# Nanobody design against BolA-like protein 3

The target was BolA-like protein 3 from Amniota, possibly a single domain of it.

Target sequence: MFASQTEGELKVTQVLKEKFPRATAIKVTDISGGCGAMYEIKIESEEFKEKRTVQQHQMVNQALKEEIKGMHGLRIFTSVPKH

Starting nanobody (numbered sequentially, not by an antibody scheme): QVQLQESGGGLVQAGGSLRLSCAASGSIRGINNVGWYRQAPGKQRELVAHSDVFGKTTYADSVKGRFTISRDNAKNTVYLQMNSLKPEDTAVYYCNAFVLLPTGWYMRYWGQGTQVTVSS

A model of the two together, with the target as the first chain:
Amino acid sequence: MFASQTEGELKVTQVLKEKFPRATAIKVTDISGGCGAMYEIKIESEEFKEKRTVQQHQMVNQALKEEIKGMHGLRIFTSVPKH
Amino acid sequence: QVQLQESGGGLVQAGGSLRLSCAASGSIRGINNVGWYRQAPGKQRELVAHSDVFGKTTYADSVKGRFTISRDNAKNTVYLQMNSLKPEDTAVYYCNAFVLLPTGWYMRYWGQGTQVTVSS
């Protein structure tokens, strides 16, 4: 039995993996009941090192600039890995 | 409450110019991606001009060289300068912005639209 993920969650996750190849954790959640309108993104990557939170979020927004066109809302949590 | 309000539309003769404004009101931390869209009667809404978070602009082929998107961050206002207008540019023009709220959410807002009519 496969874990349940929407097509939108899988697509956004794949784009983030491509754009952040050193990401150590990516979790994309459709919080709009599967409609693809509202997403929460948690991403941990070395690429965020020594950047302010706003800059980290701007990097994620830019990576998803095409996918964002279909979104009504987006919440982003970024972190830098300790390992 | 965040609202986007367009202004600057109207009636203009072919070859003329108009400058549209889109003012964001309410408590916001900033404006991210912004765009201008238009919808003519009986047609689907189409993207006219877009400016990304780094200020890079893109335009529909039908308006390249004639239209310019810009912004004034101090006024939280987005502009569309429309030159060399053609009757085919007649439409309701809408601004759209992905806005960073104090809550930490990026939320998409649409304006109510402003009519642009270009007579021959």
């Amino acid at each position: 039995m496969f874990a349940s993920q929407t097509e939108g969650e899988l697509k956004v996750t794949q784009v983030l993996k491509e754009k952040f190849p050193r990401a150590t954790a990516i979790k994309v959640t459709d919080i709009s009941g599967g409609c693809g309108a509202m997403y929460e993104i948690k991403i941990e990557s070395e690429e965020f090192k020594e950047k302010r939170t706003v800059q980290q979020h701007q990097m994620v927004n830019q990576a998803l600039k095409e996918e964002i066109k279909g979104m009504h809302g987006l919440r982003i949590f970024t972190s830098v890995p300790k390992h | 409450q965040v609202q986007l309000q367009e202004s600057g539309g109207g009636l203009v003769q072919a070859g003329g110019s108009l400058r549209l404004s889109c003012a964001a009101s309410g408590s916001i931390r900033g404006i991210n991606n912004v765009g201008w869209y238009r919808q003519a009667p009986g047609k689907q809404r189409e993207l006219v001009a877009h400016s990304d978070v780094f200020g890079k602009t893109t335009y529909a082929d039908s308006v390249k060289g004639r239209f310019t998107i810009s912004r004034d961050n101090a006024k939280n206002t987005v502009y569309l300068q429309m030159n060399s207008l053609k009757p085919e540019d007649t439409a309701v023009y809408y601004c759209n912005a992905f806005v960073l709220l104090p809550t930490g959410w990026y939320m998409r807002y649409w304006g109510q639209g402003t009519q642009v009519t270009v007579s021959s």

All structures and binding outcomes here were computed from models of the complex, not measured.

## CDR2 and the target's helical surface

Round 1 changed the binder's Asp52 to Tyr in CDR2, where the aspartate only grazed target Gln62 and Lys65. The change was predicted to boost binding and gave the new running best. Tyr52 rested against Lys65, probably because its ring could reach and cover the lysine's hydrocarbon stem.

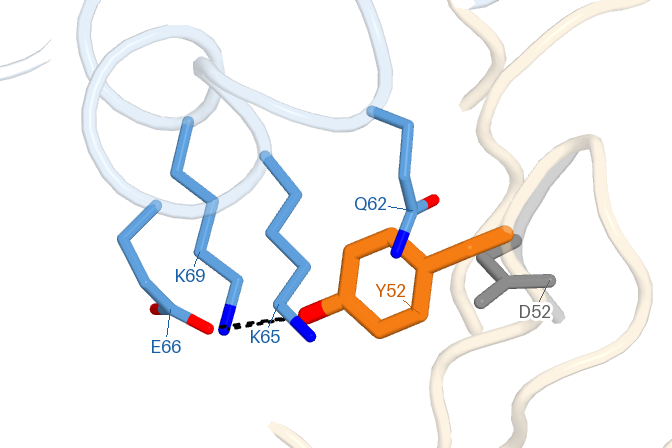
Asp52 to Tyr beside target Gln62, Lys65, Glu66 and Lys69, with the old side chain gray, the new one orange and target residues blue. Here and below, any dashes link polar atoms that lie close in one sampled model; the text counts only contacts that most of the models share.

Round 2 combined Tyr52 to Phe with Phe98 to Val in CDR3. The tyrosine lay against target Lys65, and the phenylalanine against target Ile68 and Leu74. The variant underperformed badly in silico and was dropped. It could not be placed reliably on the target, so the loss of a hydroxyl and the shrinking of a hydrophobic contact both remained suspects.

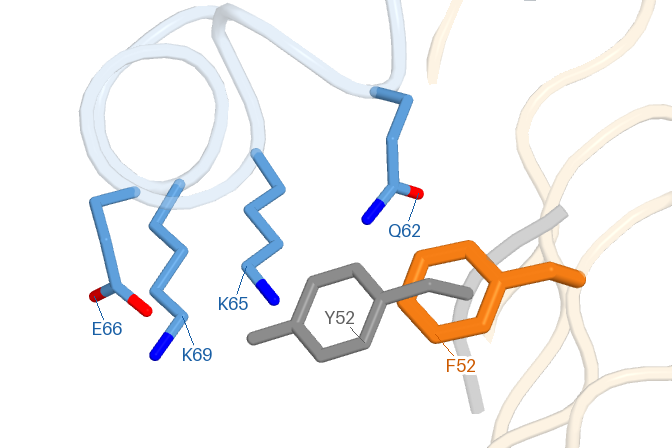
Tyr52 to Phe near target Gln62, Lys65, Glu66 and Lys69.

## CDR3, the target strand and neighbouring positions

Round 3 changed Gly104 to Tyr and Met107 to Asn. The glycine brushed target Leu74 and Arg75, while the methionine nestled against target Met38, His72 and Gly73. The modelled interaction got much weaker, and the running best stood. Tyr104 made only glancing contacts, and Asn107 lost Met38 and scarcely reached the other two. A short amide may suit this patch less than a flexible nonpolar chain, though the tyrosine could also have contributed.

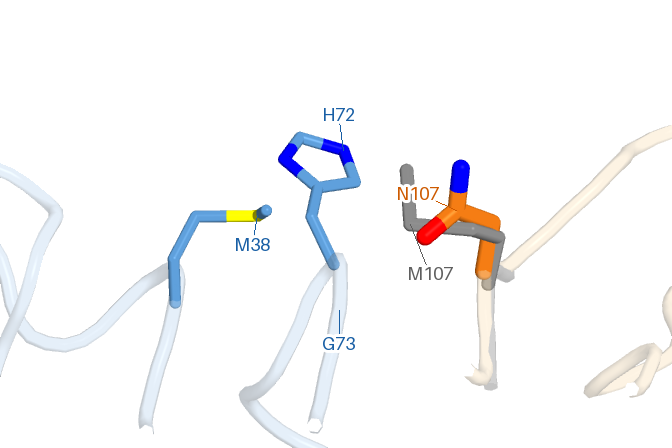
Met107 to Asn with target Met38, His72 and Gly73.

Round 4 tried Phe54 to Glu in CDR2 with Tyr106 to Lys. Phe54 covered Gln58, Met59 and Gln62 on the target helix. Tyr106 touched target His57, Asn61 and Ile76 and formed a backbone hydrogen bond with Leu74 of the target strand. The pair was predicted to weaken binding and was not kept. Lys106 retained the backbone bond and hydrogen-bonded to Asn61, but the close contacts of both rings were gone. New polar contacts apparently could not make up for the lost aromatic surface.

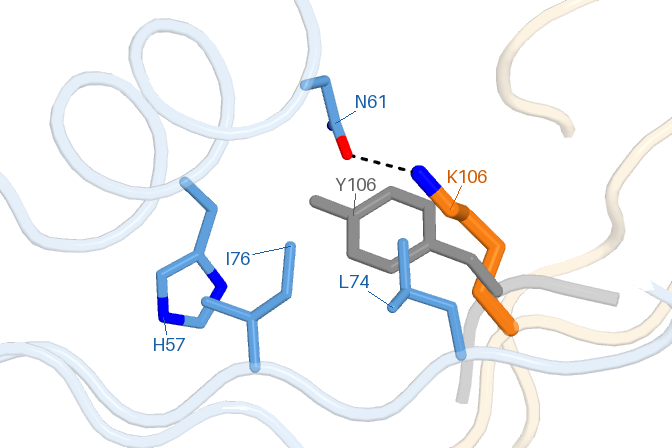
Tyr106 to Lys among target His57, Asn61, Leu74 and Ile76.

Round 5 paired Phe54 to Val, at the same helix contact, with Gly104 to Ile, where the glycine skimmed target Leu74 and Arg75. Together they were expected to hurt and were set aside. Ile104 gained contact with target Arg75 and Phe77, but Val54 hardly reached Gln58. Valine may be too short to cover the helix, or position 104 may need glycine's flexibility.

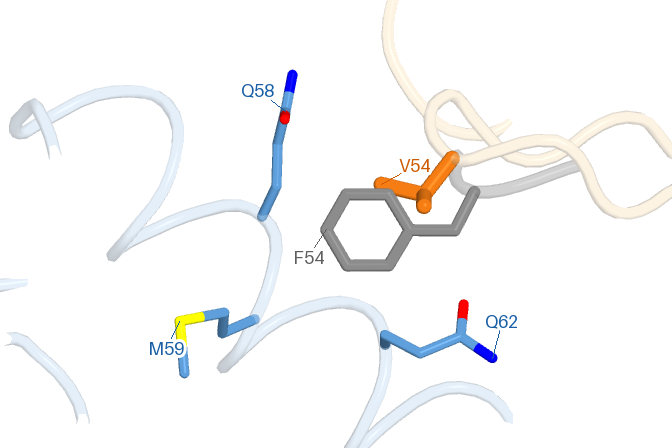
Phe54 to Val opposite target Gln58, Met59 and Gln62.

Round 6 changed Val34 to Ala, at a CDR1 position with no lasting contact with the target. Predicted binding stayed about the same, and the running best was unchanged. Ala34 also stayed clear of the target. Elsewhere, binder Thr103 gained a backbone hydrogen bond to target Arg75, while binder Asn32 and Tyr106 each lost some helix contact, shifts that may have cancelled out.

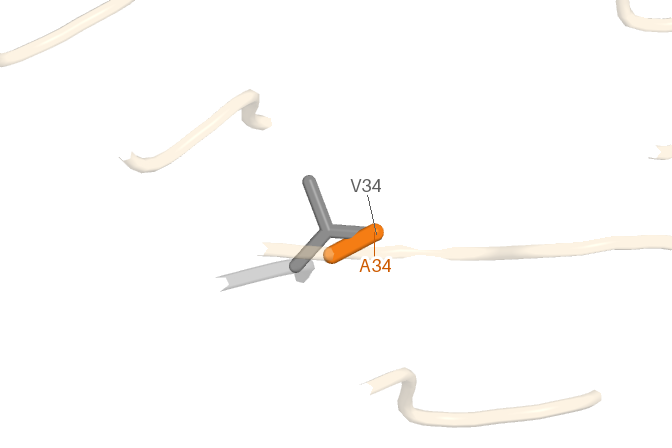
Val34 to Ala, with no target residue close enough to be drawn.

Round 7 introduced His50 to Lys in CDR2 and Tyr106 to Val. The histidine leaned on target Lys69, and the tyrosine spanned target His57, Asn61 and Ile76. The combination was predicted to diminish binding sharply and was discarded. No trustworthy binding arrangement emerged. Repulsion between the lysines and a gap left by the tyrosine were both plausible causes.

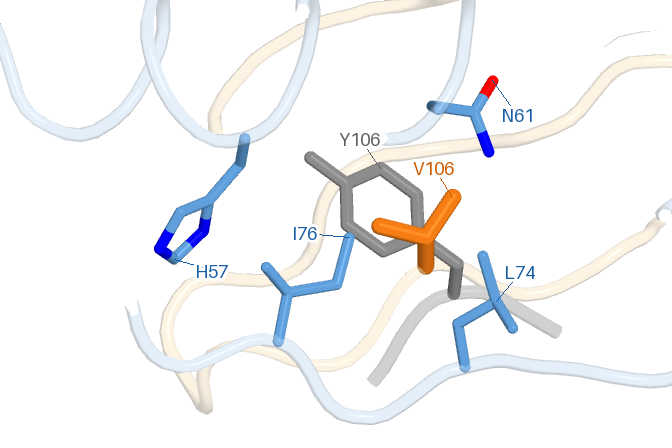
Tyr106 to Val with target His57, Asn61, Leu74 and Ile76.

Round 8 changed Lys56 to Leu in CDR2 and Tyr106 to Asp. Lys56 sat near the similarly charged target Lys65, while Tyr106 linked the target's helix and strand. This design underperformed in silico and was not carried forward. Leu56 settled against Lys65, and Asp106 hydrogen-bonded to target Asn61 and kept the backbone bond to Leu74, but lost His57 and Ile76. Any benefit from easing the repulsion may have been outweighed by losing the ring.

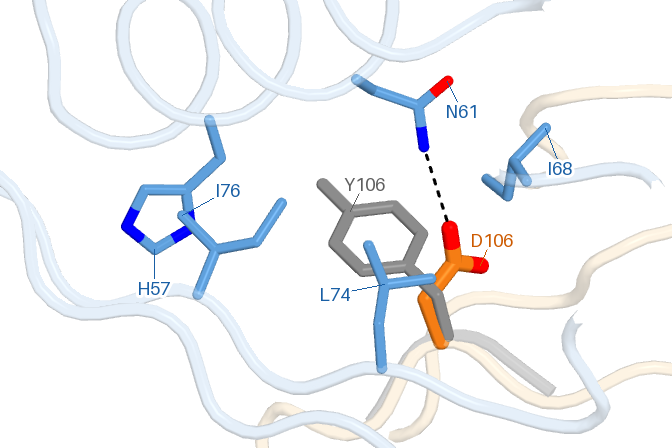
Tyr106 to Asp near target His57, Asn61, Ile68, Leu74 and Ile76.

Round 9 changed Trp105 to Asp and Tyr106 to Leu. Next to the tyrosine's helix and strand contacts, the tryptophan spread across target Ile31, Met38, Gly73, Leu74 and Arg75. The modelled interaction became far weaker, so both changes were abandoned. The complex was too uncertain to assign contacts. Removing two adjacent aromatics, and putting a charge on a largely nonpolar patch, probably disrupted the core of the interface.

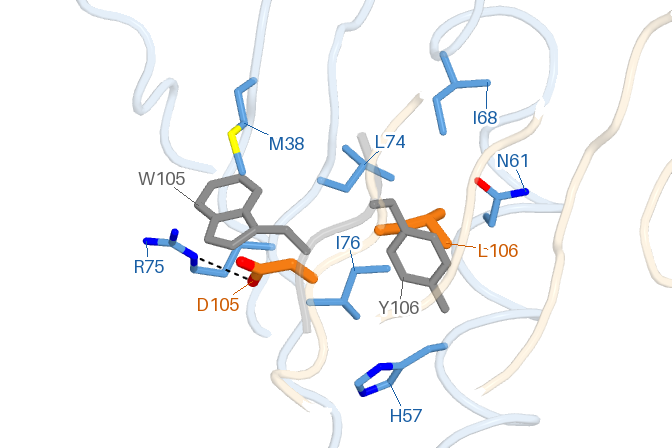
Trp105 to Asp and Tyr106 to Leu with target Met38, His57, Asn61, Leu74, Arg75 and Ile76.

## CDR1 and the flanks of CDR3

Round 10 combined Asn33 to Ser in CDR1 with Val99 to Leu in CDR3. The asparagine lightly touched target Asn61 and Lys65, and the valine made no regular target contact. The pair was predicted to strengthen binding greatly and became the running best. Neither new residue engaged the target consistently. However, binder Asn32 gained a hydrogen bond to Asn61 and Tyr52 reached target Lys69, while Val53 and Tyr106 lost some helix contact. The loops may have settled differently, but the contacts did not fully explain so large a gain.

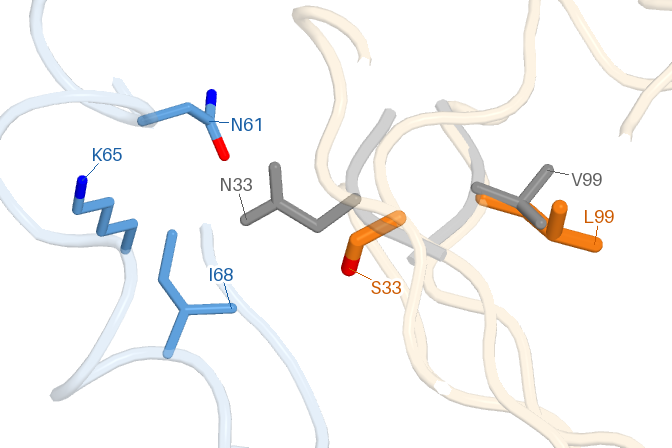
Asn33 to Ser and Val99 to Leu near target Asn61, Lys65 and Ile68.

Round 11 revisited Val34 to Ala, still away from the target, alongside Thr103 to Asn, where the threonine had a backbone hydrogen bond to target Arg75. The variant outperformed the running best in silico and replaced it. Asn103 only skimmed Arg75, but binder Val53 gained contact with target Gln58 and Asn61, suggesting an indirect effect. The earlier neutral result for Ala34 hinted at a role for Asn103, although that test used a different background.

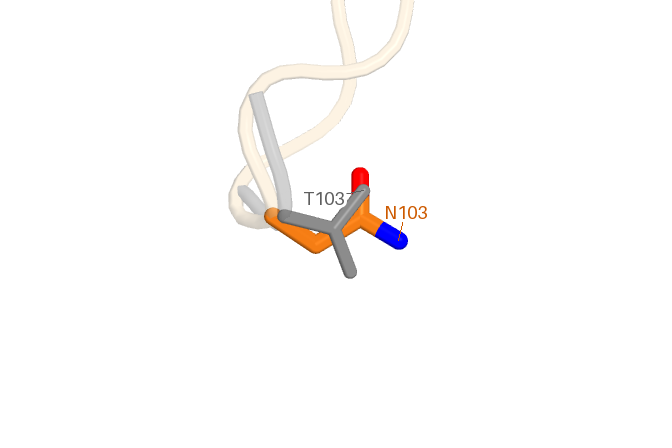
Thr103 to Asn, with no target residue near enough to be drawn.

## Around target Asn61, Lys69 and His72

Round 12 tried Tyr106 to Trp and Arg108 to Leu. Tyr106 now touched target His57, Asn61, Leu74 and Ile76. Arg108 hydrogen-bonded to the target backbone at Ile68 and Met71, lay against Lys69 and His72, and paired its own backbone with that of His72. The changes were expected to hurt severely and were rejected. The model gave no dependable complex. Leucine cannot supply arginine's side-chain hydrogen bonds, and tryptophan may also have been too bulky.

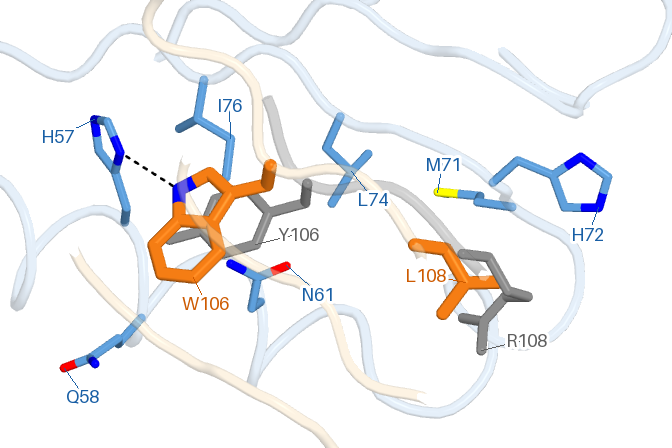
Tyr106 to Trp and Arg108 to Leu with target His57, Asn61, Met71, His72, Leu74 and Ile76.

Round 13 changed only Asn32 to Leu, in CDR1. The asparagine both touched and hydrogen-bonded to target Asn61. Binding was predicted to diminish steeply, and Asn32 stayed. Leu32 still met Asn61 but could not hydrogen-bond through its side chain, and binder Val53 and Tyr106 lost contact with that residue. Since the two side chains are similar in size, the polar amide was probably what mattered.

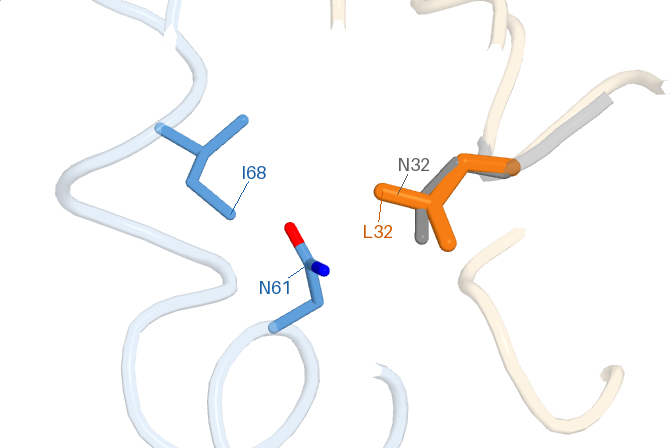
Asn32 to Leu beside target Asn61 and Ile68.

Round 14 paired Tyr106 to Phe, between the target's helix and strand, with Arg108 to Leu, where the arginine gripped the target backbone at Ile68 and Met71. The modelled interaction got far weaker, leaving the running best in place. Again the binder's position was unresolved. Because phenylalanine preserves the ring, suspicion fell on the leucine shared with round 12, although it was never tested alone.

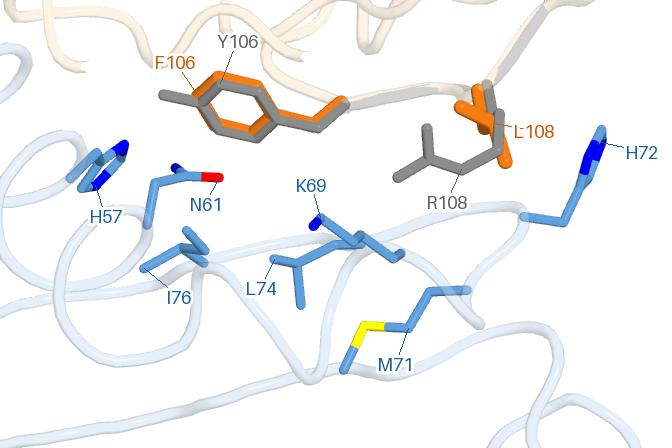
Tyr106 to Phe and Arg108 to Leu, laid onto the earlier design's pose, with target His57, Asn61, Lys69, Met71, His72, Leu74 and Ile76.

Round 15 changed Tyr52 to His and Phe98 to Tyr. By then Tyr52 contacted target Lys65, Glu66 and Lys69, hydrogen-bonding to the latter two, and Phe98 sat against target Ile68 and Leu74. The variant underperformed by a wide margin in silico and was dropped. His52 only grazed target Gln62 and Lys65, Tyr98 lost Leu74, and binder Asn32 lost its bond to target Asn61. Histidine may have been too short, and the added hydroxyl at 98 may have fitted poorly among nonpolar residues.

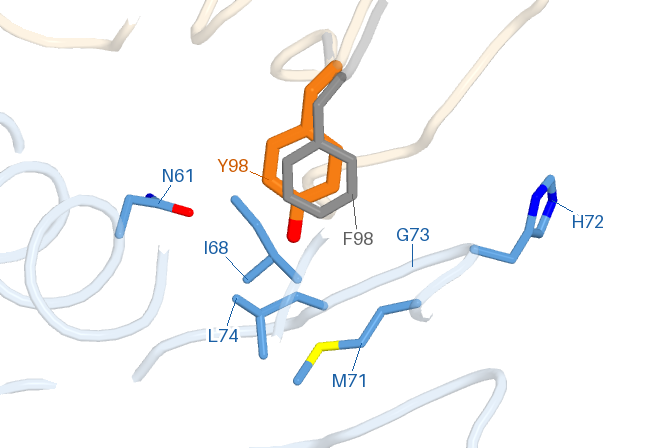
Phe98 to Tyr with target Asn61, Ile68, Met71, His72, Gly73 and Leu74.

Round 16 changed Tyr106 to Asn alone, replacing the ring that touched target His57, Asn61, Leu74 and Ile76. This was predicted to weaken binding greatly and was not kept. Asn106 preserved the backbone bond to Leu74 and hydrogen-bonded to Asn61, but the ring's contacts vanished and CDR2 lost some of its hold on the helix. As with lysine and aspartate here, a hydrogen bond seemed a poor substitute for filling the space.

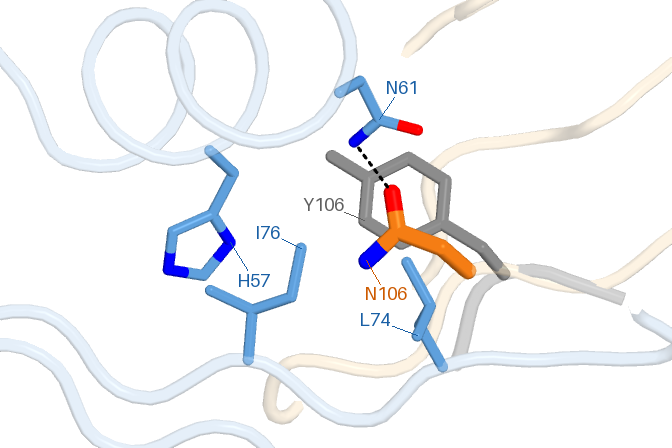
Tyr106 to Asn among target His57, Asn61, Leu74 and Ile76.

## The whole interface

The best design came from round 11 and carried Asn33 to Ser, Val34 to Ala, Asp52 to Tyr, Val99 to Leu and Thr103 to Asn. It far outperformed the starting nanobody in silico, and its interface was modelled with confidence.

Final sequence: QVQLQESGGGLVQAGGSLRLSCAASGSIRGINSAGWYRQAPGKQRELVAHSYVFGKTTYADSVKGRFTISRDNAKNTVYLQMNSLKPEDTAVYYCNAFLLLPNGWYMRYWGQGTQVTVSS

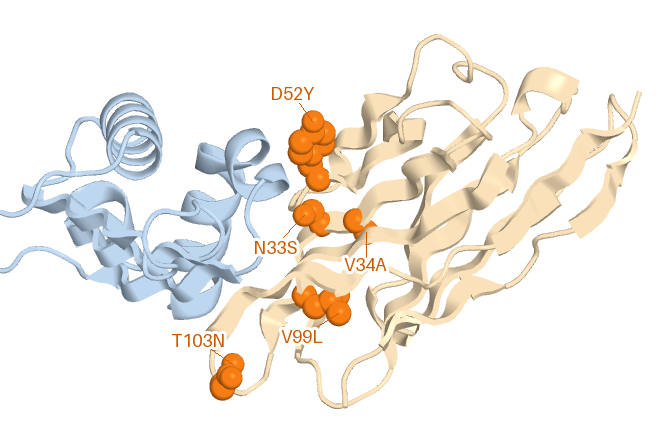
The final complex, with the target pale blue, the binder pale orange and side chains that differ from the start shown as orange spheres.

The predictions favored a binder that covers the target's helix and strand with aromatic side chains and adds well-placed hydrogen bonds. Single changes gave the clearest support for three binder residues: Tyr106 filling the space between helix and strand, Asn32 offering an amide to target Asn61, and Tyr52 reaching target Lys65, Glu66 and Lys69.

Paired changes, which are less conclusive, favored keeping binder Trp105 and Met107 around target Met38, Phe98 on target Ile68 and Leu74, Phe54 on target Gln58 and Gln62, and Arg108 bonded to the target backbone at Ile68 and Met71. The backbone pairing of CDR3 with target His72 and Leu74 was present in both the starting and best designs.

The predictions argued against trading the aromatics for smaller or charged residues, replacing Asn32 or Arg108 with leucine and, more tentatively, enlarging Gly104. They also favored exploring loop positions with little direct contact, since the pair Ser33 and Leu99 gave the largest predicted gain.